A binder for the Cyclophilin TM1367-like domain-containing protein had to cover a chemically mixed surface, where aromatic side chains on strands lay beside a proline-bearing loop with both acidic and basic residues. The problem was to bury the nonpolar parts while accommodating the charges among them. All structures and binding effects described here were computed, and none was measured.

Target sequence: MRICITFNNNITVPAELNDSETARKIQDALPLAGRVNTWGHEIYFSIPVKAGLEKGATEVMEIGDIAYWPPGHALCLFFGPTPASVDDKPRAASPVNKIGRFEADSHILKQVPDGARVEIKEA

Starting minibinder, 86 residues: QRELSRRERRLLREVAEEFFREVREKGLFQGDEDEFAFFMRDFYDFLDRVFRGGEPDFSKFEKYEGVDPERLFERFKELLRRRLRQ

The predicted pose of the binder on its target:
């Protein structure tokens, strides 16, 4: 499913949800809104979706990954190293479900401040 | 603040993983697994800031009941010193 992720009504990032069980729950909950939290080069915010870890959940991410972090009920965007990384790849603090990909250069997401308004809508 | 080398990042992560296991096994953290996951994120962020040359900032740990973050950081440093001697 194609989606648009918008920050502070001025930065729009195209993305796609995959066909995972968690991604389908997120799709059914659209539109979503929240406030950005940052953790290194990760943006995350809480969403009204409850899901457990799926088979294949992992901490090792790639730039452009969208994931769901069960402890925080959080949607996460990874665009560079995090405090848990050991190299230039993103790394979550604990396993996450990969739920899609976003299409933006990392420097676009680096401009998004902590506390920014975030909205996610079907494209 | 300074950049950490890959070797430094690996060492800190290895010590942090040992530290988190110790904290759980010894009951030094009173919250559930979800709250512990948030604690781990905050502690990773704290370590990244401090070892890049920043001042320790324990304020993020005030939300965790029963946590003494200064004592936990002293324990982390003890584990790190032990690894550096091996």

The binder's first helix lay along the target loop around Val86, and its second crossed target Trp39, Trp69 and Pro71. Each variant was made from the baseline, meaning the best design up to that point. Mutations always refer to the binder.

## Variant 1: R9Q

Binder Arg9, in the first helix, rested against target Val86. With R9Q in place, predicted binding was about the same as for the baseline, which was retained. Glutamine kept that contact and hydrogen-bonded to the backbone of target Asp87, suggesting that a flexible, neutral side chain could stand in for arginine.

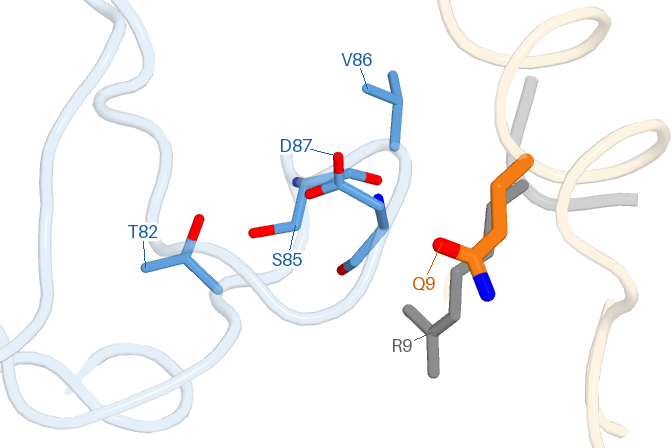
R9Q beside target Val86 and Asp87, with the old side chain in gray, the new one in orange and target residues in blue. Here and below, any dashes link polar atoms that lie close in one sampled model; the discussion ignores those that don't recur across predictions.

## Variant 2: R41W+D45M

In the second helix, binder Arg41 lay against target Trp39, Tyr44 and Trp69, with a backbone hydrogen bond to Trp39 and a salt bridge to Glu42. Binder Asp45 only grazed target Trp39 and Pro83. The pair fell far short of the baseline in the prediction and was dropped. Tryptophan gained target Ala93 but lost Trp69 and the salt bridge, while methionine settled against Trp39. Either mutation could have caused the decline.

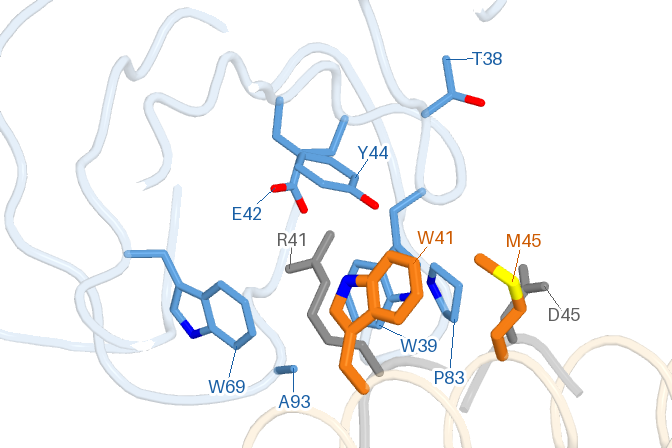
R41W+D45M near target Trp39, Glu42, Tyr44 and Trp69.

## Variant 3: R9H

This variant also replaced binder Arg9, the neighbor of target Val86. For the binder carrying R9H, modelled association was less favorable than for the baseline, so arginine stayed. Histidine still touched Val86, leaving no lost contact to explain the result. Its short, rigid ring may have fitted the loop less readily than arginine or glutamine.

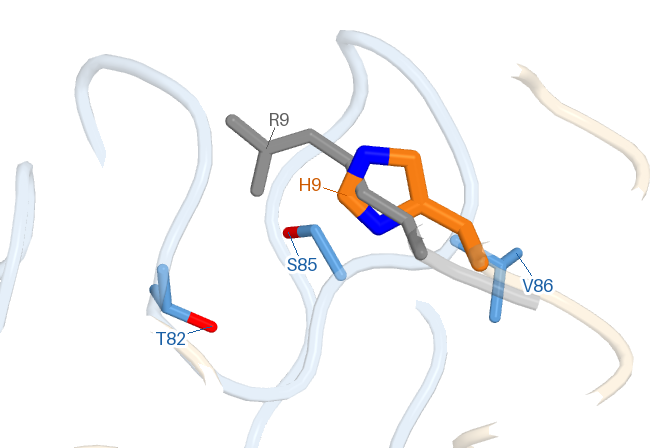
R9H beside target Thr82, Ser85 and Val86.

## Variant 4: D45N

Binder Asp45 sat at the margin of target Trp39 and Pro83. With D45N in place, binding was predicted to be far weaker than for the baseline, and the mutation was discarded. Asparagine packed against Trp39. Binder Phe38 gained target Tyr44, while the binder's own Tyr44 lost target Ala84. These small shifts hardly explained so large a drop, but the two side chains are similar in size, so the negative charge may have mattered.

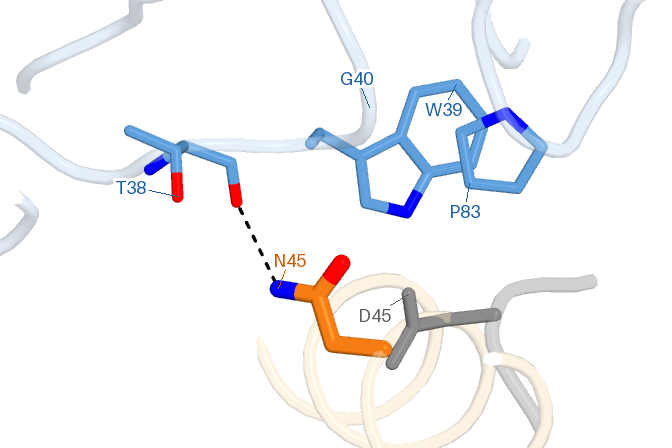
D45N near target Trp39 and Pro83.

## Variant 5: A37L

Binder Ala37, in the second helix, touched target Trp69 and Pro71. A37L outperformed the baseline in the prediction and was carried forward. Leucine contacted Pro71 but no longer Trp69. The larger side chain probably covered the nonpolar proline ring more fully than a methyl group could.

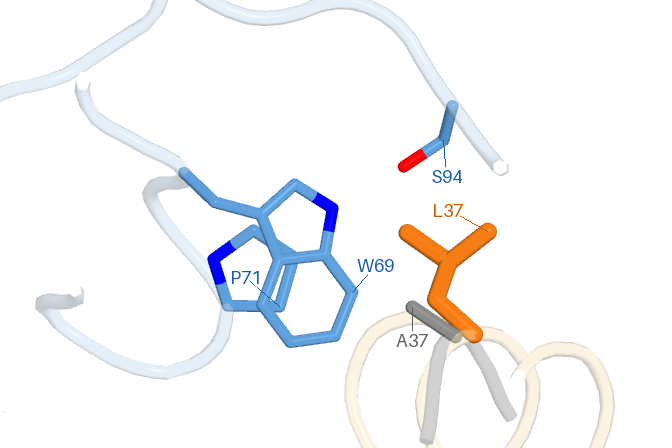
A37L beside target Trp69, Pro71 and Ser94.

## Variant 6: R41K

Binder Arg41 now touched target Ala93 as well as Trp39, Tyr44 and Trp69, and still paired with Glu42. For the binder carrying R41K, computed association was favored over the baseline, and lysine was adopted. It preserved all these contacts, including the backbone hydrogen bond to Trp39. Its slimmer tip may have fitted among the rings more easily while still supplying a positive charge.

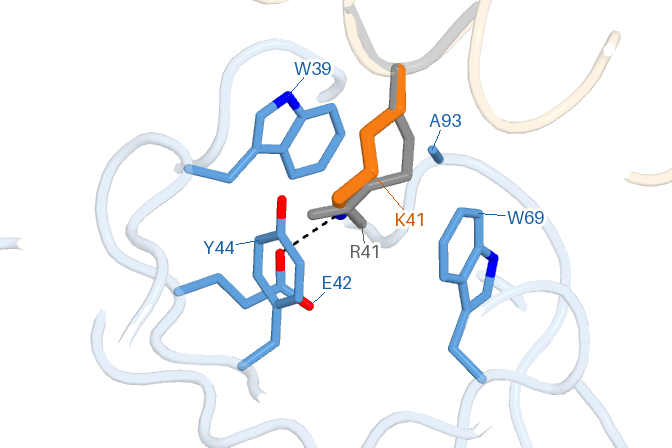
R41K among target Trp39, Glu42, Tyr44, Trp69 and Ala93.

## Variant 7: D48Y

Further along the second helix, binder Asp48 lay against target Pro83. With D48Y in place, predicted binding was stronger than for the baseline, so tyrosine was kept. It spanned target Gly40 and Pro83, whose exposed backbone and nonpolar ring plausibly suited an aromatic face better than a carboxylate. Elsewhere, binder Arg9 gained target Ser85 and a hydrogen bond to the Thr82 backbone. Binder Arg6 lost its salt bridge to target Asp88, and binder Phe38 lost target Pro71.

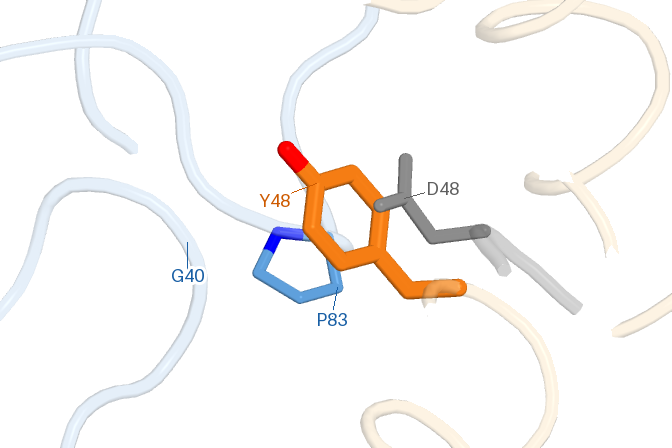
D48Y beside target Gly40 and Pro83.

## Variant 8: K41F+Y44L

Binder Lys41 lay among the target's aromatic rings and paired with Glu42, while binder Tyr44 covered target Trp39, Pro83 and Ala84. The double mutant roughly matched the baseline in the prediction and was not adopted. Phenylalanine kept the packing and backbone hydrogen bond but lost the salt bridge, and leucine reached only Trp39. Binder Arg9 traded several loop contacts for a salt bridge to target Asp88, binder Phe38 regained target Pro71, and binder Arg49 hydrogen-bonded to the target Thr38 backbone. These gains may have offset the losses.

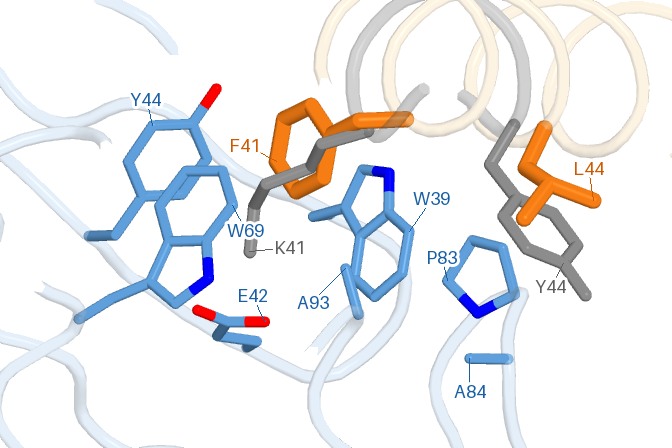
K41F+Y44L near target Trp39, Glu42, Trp69 and Pro83.

## Variant 9: R6N+F38L

Binder Arg6 by now only brushed target Val86, Asp87 and Asp88, and binder Phe38 rested on target Trp69 and Gly72. For the binder carrying R6N+F38L, predicted association was more favorable than for the baseline, and both mutations were carried forward. Asparagine settled against Asp87, while leucine contacted Trp69 and Pro71. Binder Arg9 lost its hydrogen bond to target Thr82, and binder Leu37 lost target Ser94. Either new side chain may have fitted better, but their contributions could not be separated.

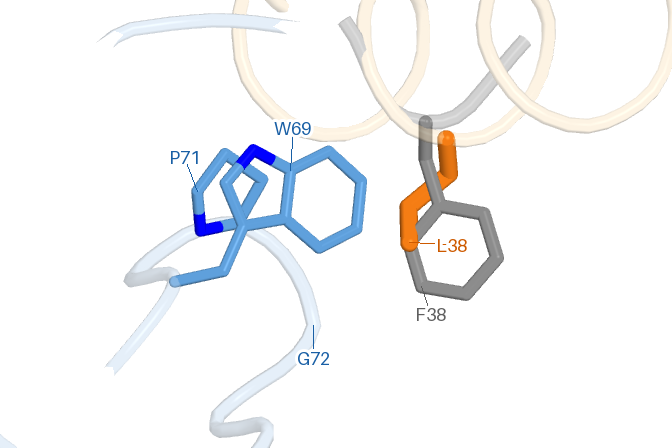
F38L beside target Trp69, Pro71 and Gly72.

## Variant 10: K41I+Y48S

Binder Lys41 linked the aromatic patch to target Glu42, and binder Tyr48 covered target Gly40 and Pro83. With K41I+Y48S in place, modelled binding was weaker than for the baseline, and neither mutation was kept. Isoleucine retained the aromatic contacts but lost target Ala93 and the salt bridge, while serine touched only Pro83. Binder Arg49 also lost its salt bridge to target Asp114, although binder Arg9 gained one to target Asp88. Shorter reach at either mutated position could have been responsible.

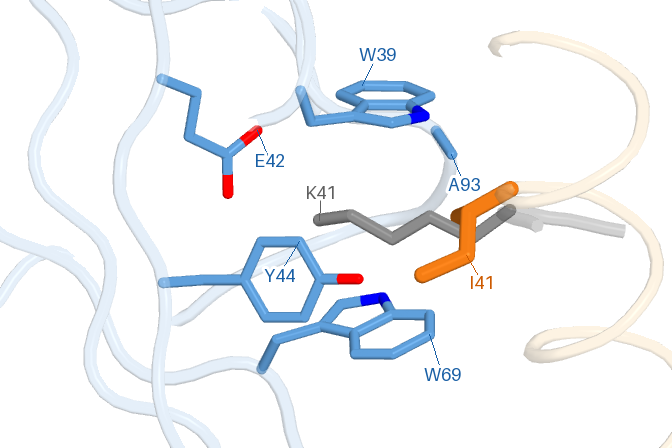
K41I among target Trp39, Glu42, Tyr44, Trp69 and Ala93.

## Variant 11: L38A

Binder Leu38 lay across target Trp69 and Pro71. L38A underperformed the baseline in the prediction, so leucine remained. Alanine scarcely reached Trp69, suggesting that this patch needed more nonpolar bulk. Binder Arg9 also lost target Val86 and Asp87, while binder Arg13 gained a hydrogen bond to the target Ala84 backbone.

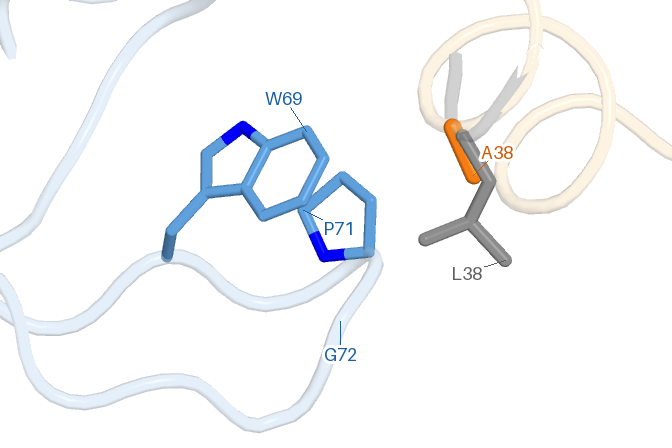
L38A beside target Trp69 and Pro71.

## Variant 12: L12A+D45N

Binder Leu12, in the first helix, skimmed target Pro83, and binder Asp45 now packed against target Trp39. For the binder carrying L12A+D45N, computed association was disfavored relative to the baseline, and the pair was set aside. Alanine made no lasting target contact. Asparagine kept Trp39 and hydrogen-bonded to the target Thr38 backbone, but binder Tyr44 again lost target Ala84. The decline agreed with that of D45N alone, although L12A may have contributed.

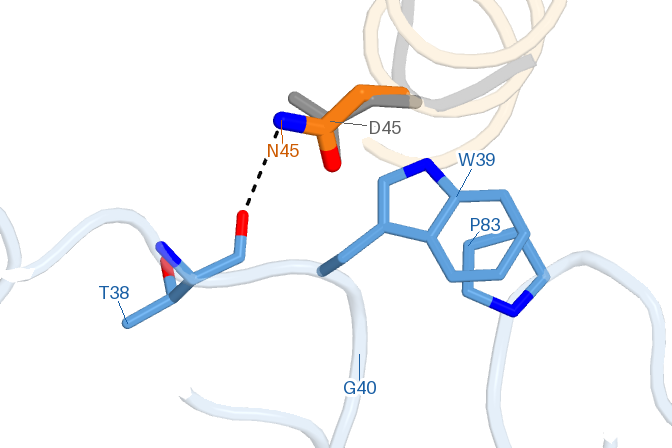
D45N near target Thr38 and Trp39.

## Variant 13: K41F

Binder Lys41, with its aromatic packing and salt bridge to target Glu42, was this time replaced alone. With K41F in place, predicted binding was far weaker than for the baseline, so lysine stayed. Phenylalanine kept the packing but lost both the salt bridge and the backbone hydrogen bond to target Trp39, and binder Arg9 shifted along the loop. In the earlier K41F+Y44L, that hydrogen bond had survived and the prediction had held level. The cost of phenylalanine therefore seemed to depend on its surroundings, and lost charge was not the whole explanation.

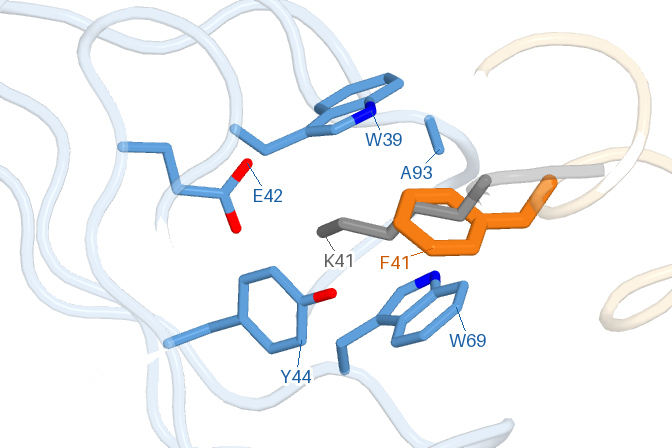
K41F among target Trp39, Glu42, Tyr44 and Trp69.

## Variant 14: N6Q+Y48R

Binder Asn6 touched target Asp87, and binder Tyr48 lay over target Gly40 and Pro83. This pair trailed the baseline by a wide margin in the prediction and was dropped. Glutamine kept Asp87, whereas arginine contacted only Pro83. Binder Arg9 exchanged target Pro81 for a salt bridge to Asp88, binder Met40 lost target Ala93, and binder Arg49 lost its pairing with target Asp114. Removing the aromatic ring was a plausible cause, but N6Q was not tested separately.

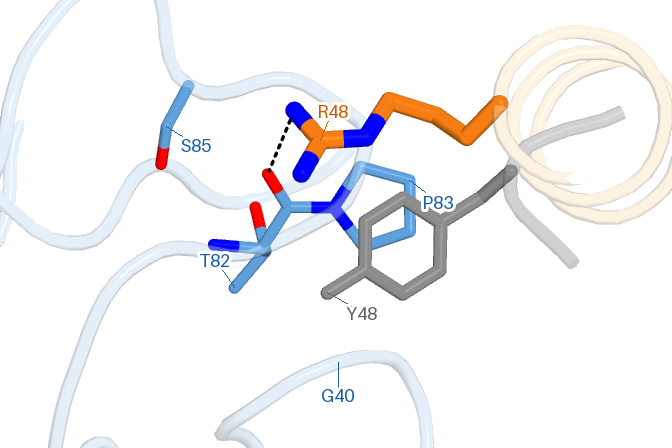
Y48R near target Gly40 and Pro83.

## Variant 15: R10W

Binder Arg10, in the first helix, packed against target Val86. For the binder carrying R10W, modelled association was less favorable than for the baseline, and arginine was retained. Tryptophan made only glancing contact with Val86, and binder Arg9 lost target Val86 and Asp87. The bulky ring probably followed the loop poorly, despite a new hydrogen bond from binder Tyr44 to the target Pro83 backbone.

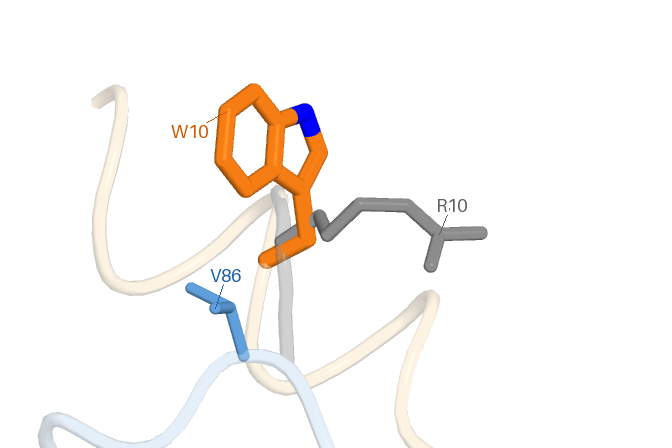
R10W beside target Val86.

## Variant 16: R13K

Binder Arg13 touched target Val86 and Arg91, bringing like charges close together. With R13K in place, predicted binding was about the same as for the baseline, which stayed unchanged. Lysine kept Val86 and no longer packed against Arg91, but its charge remained nearby, so any repulsion probably persisted.

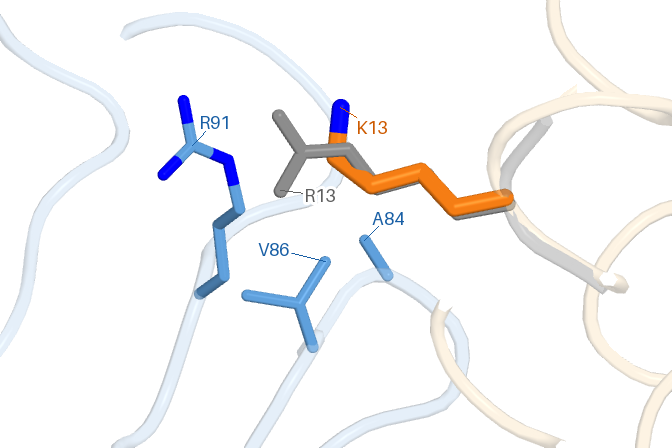
R13K near target Val86 and Arg91.

## The resulting design and the target's preferences

The best design carried R6N+A37L+F38L+R41K+D48Y. It was predicted to bind far better than the starting design, and its interface was modelled with confidence.

Final sequence: QRELSNRERRLLREVAEEFFREVREKGLFQGDEDEFLLFMKDFYDFLYRVFRGGEPDFSKFEKYEGVDPERLFERFKELLRRRLRQ

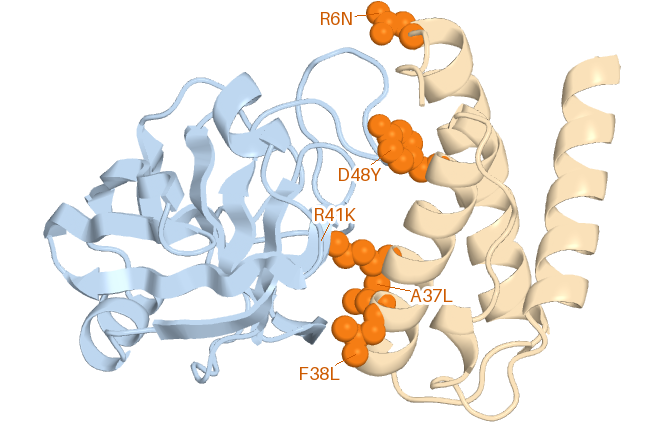
The final complex, with the target in pale blue, the binder in pale orange and side chains that differ from the start as orange spheres.

The predictions favored an interface built on the binder's second helix. Lysine did best at position 41, lying among target Trp39, Tyr44 and Trp69 while pairing with Glu42. Leucines at binder positions 37 and 38 suited the patch around target Pro71, and tyrosine at 48 suited target Gly40 and Pro83. Binder Tyr44 and Asp45 covered target Trp39, with Arg49 reaching target Asp114. In the first helix, flexible polar side chains at 9, 10 and 13 suited the loop around target Val86, and Asn6, adopted together with Leu38, met target Asp87.

The predictions argued against neutralizing binder Asp45, shrinking position 38 to alanine, placing histidine at 9 or tryptophan at 10, and introducing phenylalanine at 41 on its own. Both variants that removed binder Tyr48 also fared worse, although each carried a second mutation.